The target was a bacterial protein containing a DUF1844 domain, a domain of unknown function.

Its sequence was: MTETKNPQLPPASLESLFYMLATSAMVNLGLVPNPVDQKTVRNLQAAQHSIDLLGVIREKTLGNLSPQELRLLDDILHDLRMKFVKATSPSEHNQEKGTTP

The binder began as this three-helix minibinder of 93 residues: SGEDEEEREREIEREAKALRKELMEMVKEIKRKLRKVDSAAAKKAYKIAEGIEKILDMIEEGEADPLRALAAAKHGEYMLTFLLLEADQLLAQ

The two are predicted to dock like this:
Amino acid sequence: MTETKNPQLPPASLESLFYMLATSAMVNLGLVPNPVDQKTVRNLQAAQHSIDLLGVIREKTLGNLSPQELRLLDDILHDLRMKFVKATSPSEHNQEKGTTP
Amino acid sequence: SGEDEEEREREIEREAKALRKELMEMVKEIKRKLRKVDSAAAKKAYKIAEGIEKILDMIEEGEADPLRALAAAKHGEYMLTFLLLEADQLLAQ
């Protein structure tokens, strides 16, 4: 007798959204392969877009996040922005840019 | 304090590894079910499960920082949950 766990979608939460956007950024930074085609590619424009969406969320939710939500969002943004800078650097000391006006 | 932050980082790491372990069992179950179905949909789902498995293997090697590992595992859980539902649906046909 084999029991399969009843699959349940994770609860709808801001943390789930943060993780989805973070993973999208990591895939587009080439840090994690795309599970659909198992390829590792870089699309820095798409990665930046996912990071910018997380930033927009942070701006628009100021004062309304739980301490846990805010900490997670800030940790994710810090990590992704650092990874983005490293992805734009060719492993030398050259840094293309940190910001765009 | 720095000790509180380091303990939180260790907790995140433990969570990511525990979740990865559970997700590897889901991958095995999904692959087992999909092997029983001879269809293009089942083969496509099987390949996606293999792709997620590779991501989970990268977490096991311990090179990713704890937050990145947890994010990848949480997203893998999301995707595997949909794949398990699809596997069950394909088997029911």

The site on the target combined helices and loops. One helical stretch supplied Y19, M20, T23 and M26, and another mixed the charged R71, D75, D79 and K83 with the nonpolar L72, I76 and L80. The loops were a proline-rich segment from E3 to P10 and a largely hydrophobic one from L31 to Q38. All structures and outcomes described here were computed, and none was measured in an experiment. Each mutant was made from the best design so far, called the parent, and compared with it.

The Y78F/F82Q mutant was a poorer predicted binder than the starting design. In the binder's third helix, one change removed a hydroxyl group and the other replaced an aromatic ring with a polar amide. Neither design could be placed reliably on the target, so the loss could not be traced to a contact or to either change.

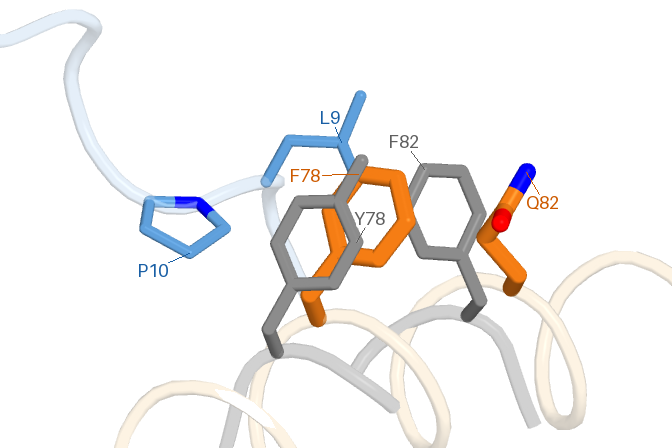
Y78F/F82Q, with the old side chains in gray, the new ones in orange and target residues L9 and P10 in blue. Only one of the repeated predictions is pictured each time, with dashes for its possible hydrogen bonds; the discussion ignores those that don't recur across predictions.

I48E, in the second helix, also gave a poorer predicted binder. A negative charge replaced a branched hydrocarbon, which is generally costly in nonpolar surroundings, but the binder's placement remained too uncertain to confirm that explanation.

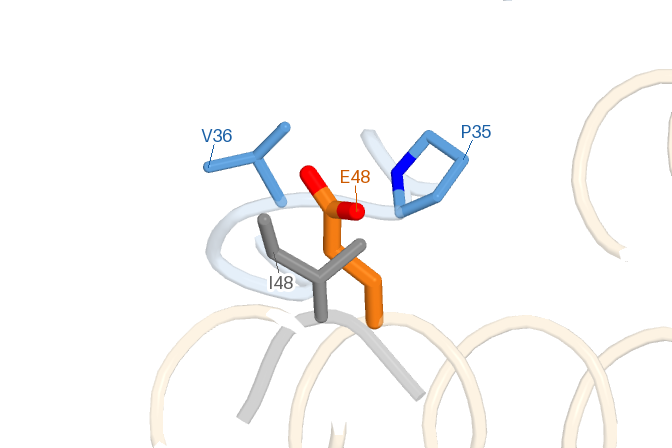
I48E beside target residues P35 and V36.

With K54Y, the design was a poorer predicted binder. This change traded a flexible, positive side chain in the second helix for a bulky, neutral ring. There were no dependable contacts to explain the result.

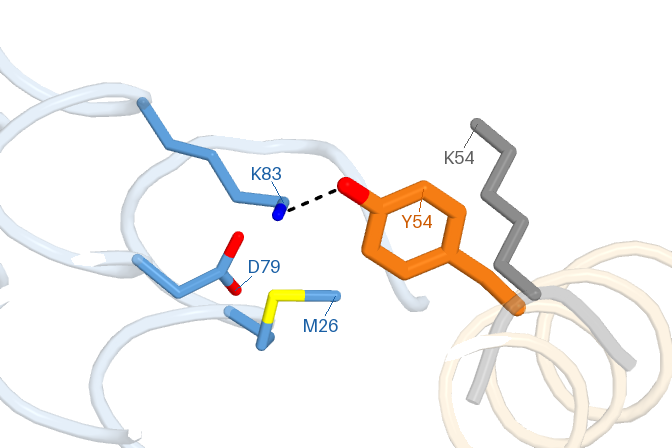
K54Y with target residues M26, D79 and K83, the old binder laid onto the new pose.

R8V/L70R produced a poorer predicted binder. The first helix exchanged an arginine for valine, which favors helices less, while the third took a charge in place of a leucine. Either could have been harmful, and the modelled complex was too uncertain to suggest which.

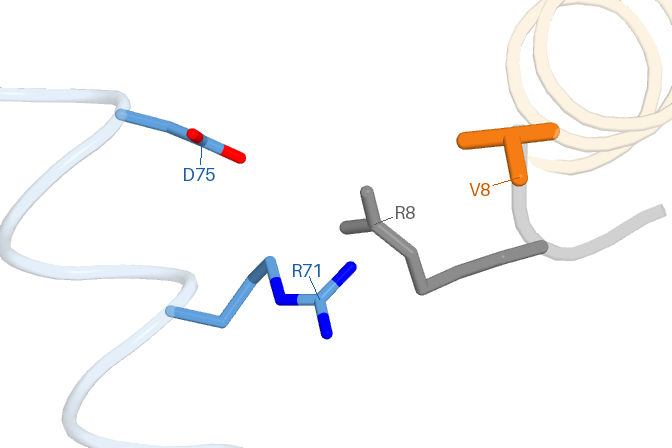
R8V near target residues R71 and D75.

I48F was neither a better nor a poorer predicted binder than the parent. Since glutamate had done worse at the same position, binder residue 48 may have been more tolerant of extra bulk than of charge. The binding arrangement was still unresolved, and the change was not kept.

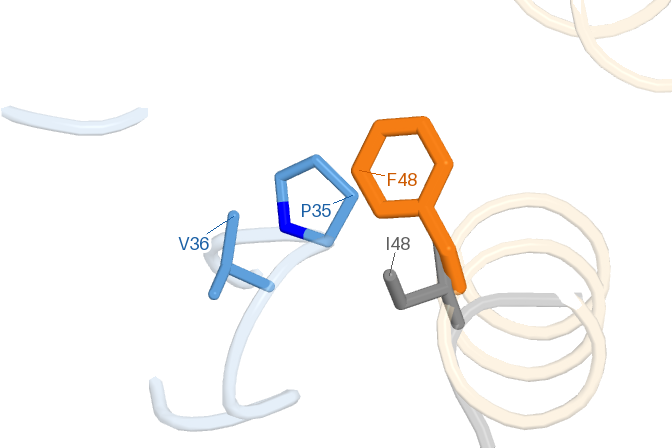
I48F beside target residues P35 and V36.

The E29H/I52Q mutant came out as a poorer predicted binder. It removed a negative charge from the first helix and made a hydrophobic position in the second polar. Without a trustworthy view of the interface, the cause stayed open, and the starting design remained the parent.

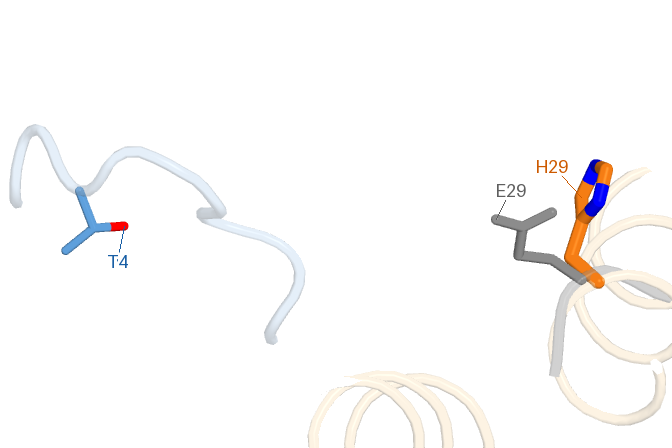
E29H with target residue T4.

A64L made a far better predicted binder. With alanine in this loop between the second and third helices, the binder had no well-defined position on the target. With leucine it had one, and the new side chain lay against target V32. The longer hydrocarbon probably reached a nonpolar surface that a methyl group could not, helping to seat the binder. This mutant became the parent.

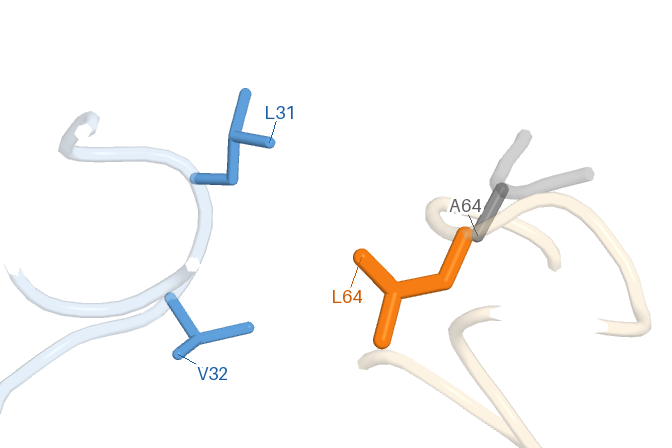
A64L next to target residues L31 and V32.

R68Y/Y78S was a poorer predicted binder than the new parent. In the third helix, binder R68 had touched target M26, D79 and K83, forming a salt bridge with D79 but sitting near the positive charge of K83. Tyrosine kept those neighbors, added target L80 and exchanged the salt bridge for a hydrogen bond to the D79 backbone. Binder D65 also gained a salt bridge with target K83. Meanwhile, binder Y78 had rested on target M20, whereas serine met target P10 instead. Losing that ring against methionine may have outweighed the gains, but the two changes were not tested separately.

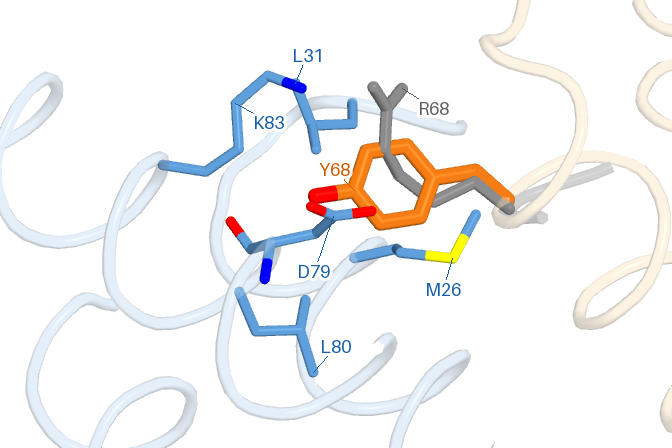
R68Y among target residues M26, L31, D79, L80 and K83.

L85I left the design about as good a predicted binder as before. Near the end of the third helix, leucine had grazed target Q8, and isoleucine brushed target P7 and L9 just as lightly. Binder T81 and L84 gained contact with target P7, while T81 lost target P10. The packing seemed to have shifted without improving, and the parent was retained.

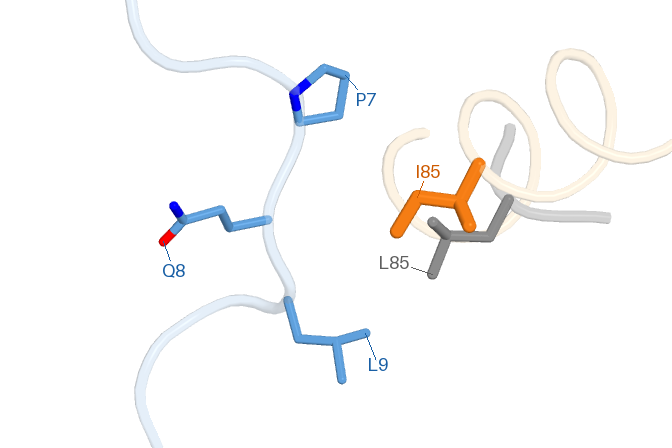
L85I alongside target residues P7, Q8 and L9.

A poorer predicted binder resulted from L70M. Methionine at this third-helix position made fuller contact with target Y19 than leucine had. However, binder I55 lost its contact with target V32, and binder T81 lost target P10. The local gain may have come at the expense of the fit elsewhere.

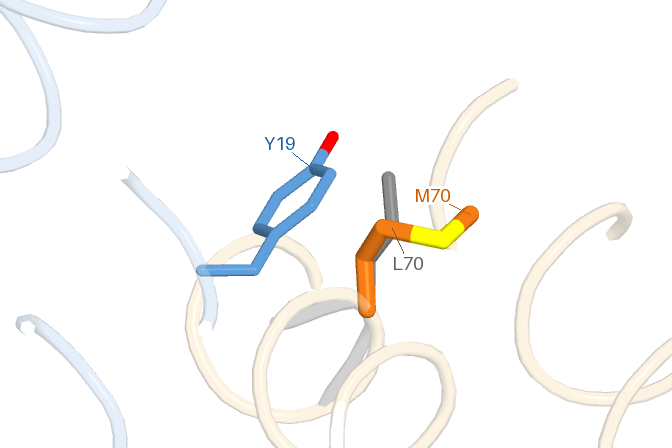
L70M with target residue Y19.

The D4E mutant was a comparable predicted binder to the parent and was not carried forward. Neither aspartate nor the longer glutamate made lasting contact with the target from the start of the first helix. Keeping the same charge at a position outside the interface would be expected to matter little.

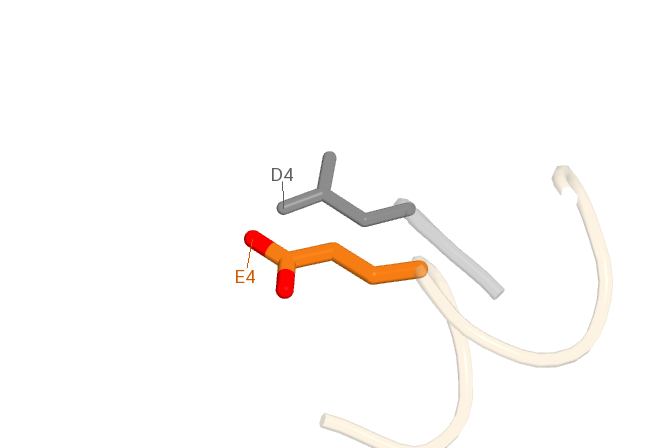
D4E, with no target residue close enough to be drawn.

K47R likewise gave an essentially unchanged predicted binder and was set aside. Both lysine and arginine at this second-helix position made a backbone hydrogen bond to target Q38. Preserving that bond and the positive charge plausibly explained the tolerance, although binder M58 lost contact with target P33.

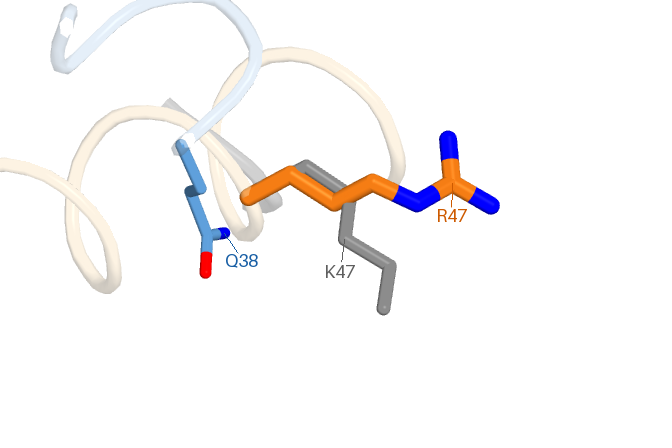
K47R near target residue Q38.

With H75Y, the design was about equal to the parent as a predicted binder. Histidine in the third helix had lain against target M20 and T23, and the larger tyrosine kept both while reaching target P35. Binder I55 lost target V32, which may have cancelled the benefit. The parent kept its histidine.

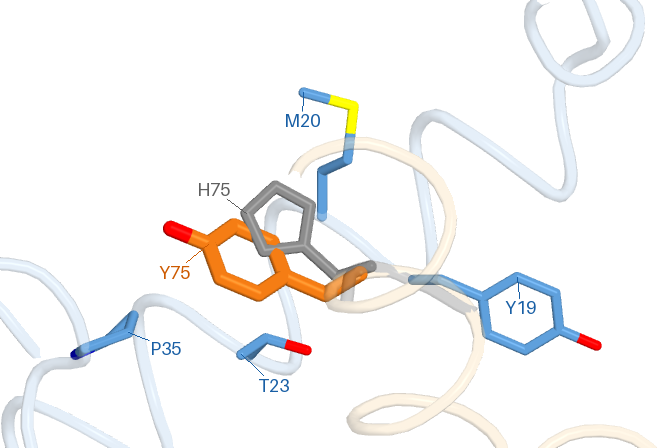
H75Y among target residues Y19, M20, T23 and P35.

I48V/K74Q yielded a poorer predicted binder. Binder I48 had only skimmed target P35 and V36, whereas valine settled against V36. In the third helix, glutamine preserved the contact of binder K74 with target Y19 but lacked the positive charge that can interact favorably with an aromatic ring. Binder K54 and T81 also lost their packing with target Q38 and P10, respectively. These losses may have mattered, though neither change could be blamed alone.

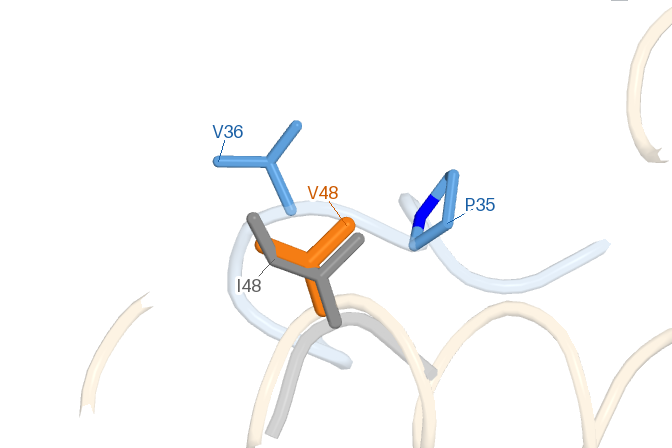
I48V beside target residues P35 and V36.

M58F was a far poorer predicted binder. Methionine and phenylalanine both contacted target V32 and P33 from the second helix, so the contacts did not explain the drop. One possibility was that flexible methionine could follow the contour of this target loop, while a rigid ring could not.

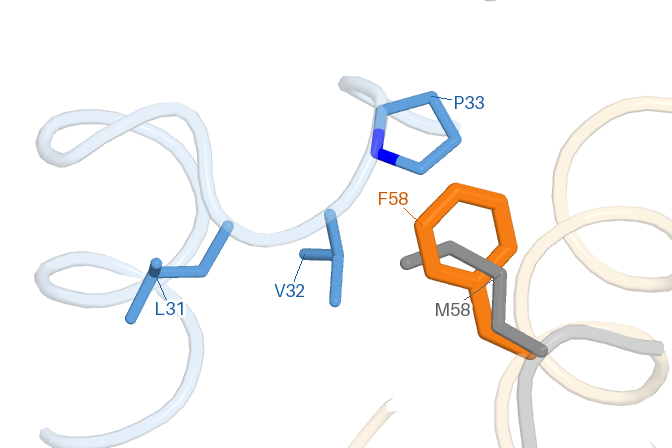
M58F with target residues L31, V32 and P33.

The L85I/D88N mutant was a better predicted binder. Binder L85 had only grazed target Q8, but isoleucine now sat against target N6 and P7. Binder D88, a turn further along the third helix, had lacked a stable partner, whereas asparagine touched target T4 and hydrogen-bonded to N6. Binder T81 and L84 also met target P7. Because L85I alone had made little difference to the same parent, the gain appeared to require D88N, by itself or in cooperation with isoleucine. A neutral amide can donate as well as accept hydrogen bonds, which may have suited this polar stretch of the target. Both changes were carried forward.

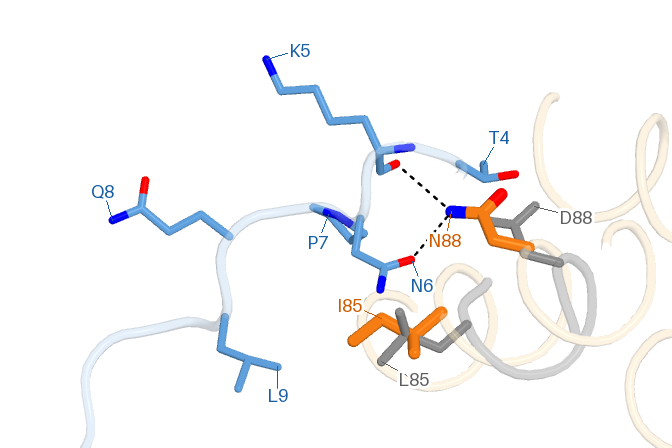
L85I/D88N along the target segment from T4 to L9.

L67S turned this parent into a far poorer predicted binder. Leucine, early in the third helix, had nestled against target D75 and I76, while serine made no persistent contact. The small polar side chain probably left the nonpolar surface around target I76 uncovered, removing an anchor on that helix.

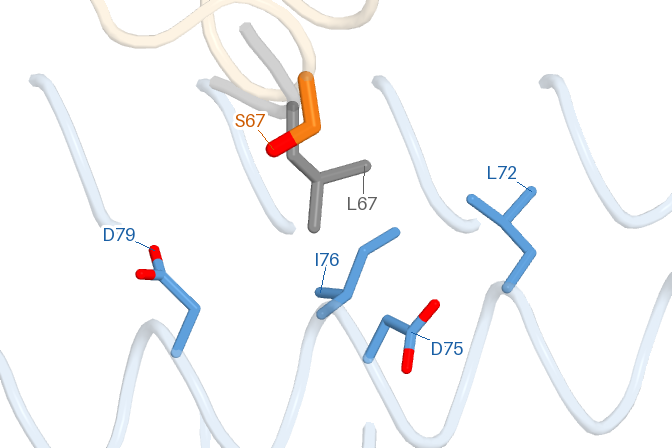
L67S near target residues L72, D75, I76 and D79.

I55S also made a far poorer predicted binder. From the second helix, isoleucine had fitted against target V32, P33 and P35, but serine kept only glancing contact with V32 and P33. Valine and proline side chains offer a hydroxyl no hydrogen-bonding partner, so the likely cause was lost hydrophobic packing with nothing to replace it.

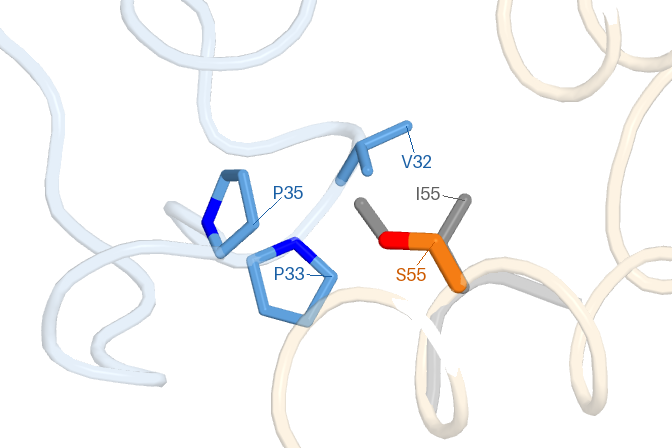
I55S beside target residues V32, P33 and P35.

R68M gave a better predicted binder and was kept. Methionine preserved the arginine's contacts with target M26, D79 and K83 and added target L80. It gave up the salt bridge with D79, but it also removed a positive charge from beside K83, which now paired with binder D65. A flexible, neutral side chain seemed to suit this partly hydrophobic patch. Tyrosine had made similar contacts in the poorer R68Y/Y78S mutant, where either its bulk or the accompanying change might have been responsible.

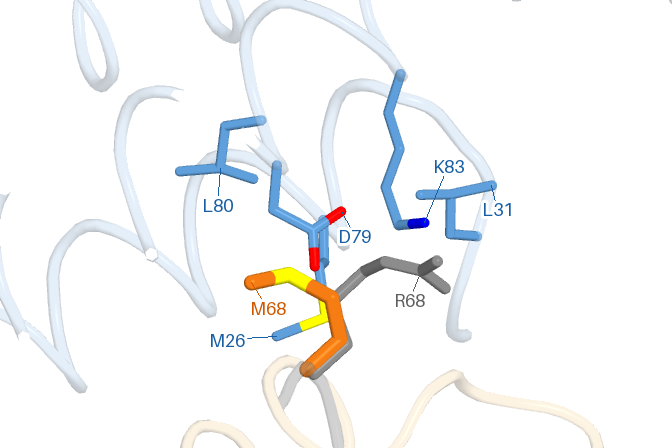
R68M among target residues M26, L31, D79, L80 and K83.

The best design overall carried A64L/R68M/L85I/D88N. It was a far better predicted binder than the starting design, and its interface was modelled with confidence.

Its sequence was: SGEDEEEREREIEREAKALRKELMEMVKEIKRKLRKVDSAAAKKAYKIAEGIEKILDMIEEGELDPLMALAAAKHGEYMLTFLLIEANQLLAQ

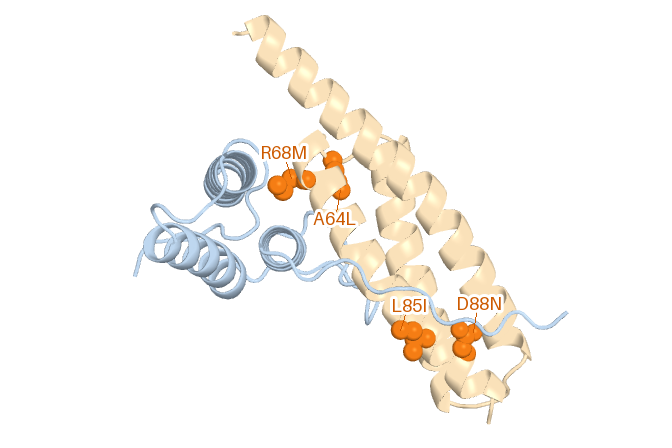
The whole final complex, with the target in pale blue, the binder in pale orange and the side chains that differ from the start as orange spheres.

For this target, the predictions favored nonpolar side chains of suitable size and shape in two main regions. Binder I55, M58 and L64 covered the target loop around V32, while binder L67 and M68 covered the helical surface formed by target M26, I76 and L80. Complementary charges accompanied this packing in the final model, where binder E5, R8 and D65 formed salt bridges with target R71, D75 and K83, respectively, although none was tested alone. Further along the third helix, binder K74 and H75 met target Y19, M20 and T23, and binder T81, F82, L84 and I85 lined the target segment from P7 to P10. Alongside binder I85, a neutral amide was favored over an acid at position 88, though its contacts did not persist in the final model.

The predictions argued most strongly against small polar residues at binder positions 55 and 67, phenylalanine at 58 and a side chain as short as alanine at 64. They also preferred methionine to arginine at binder position 68, beside target K83. Added contact at binder positions 70 and 75 brought no predicted benefit when packing was lost elsewhere, so the favored designs were those that extended the interface while keeping both hydrophobic regions covered.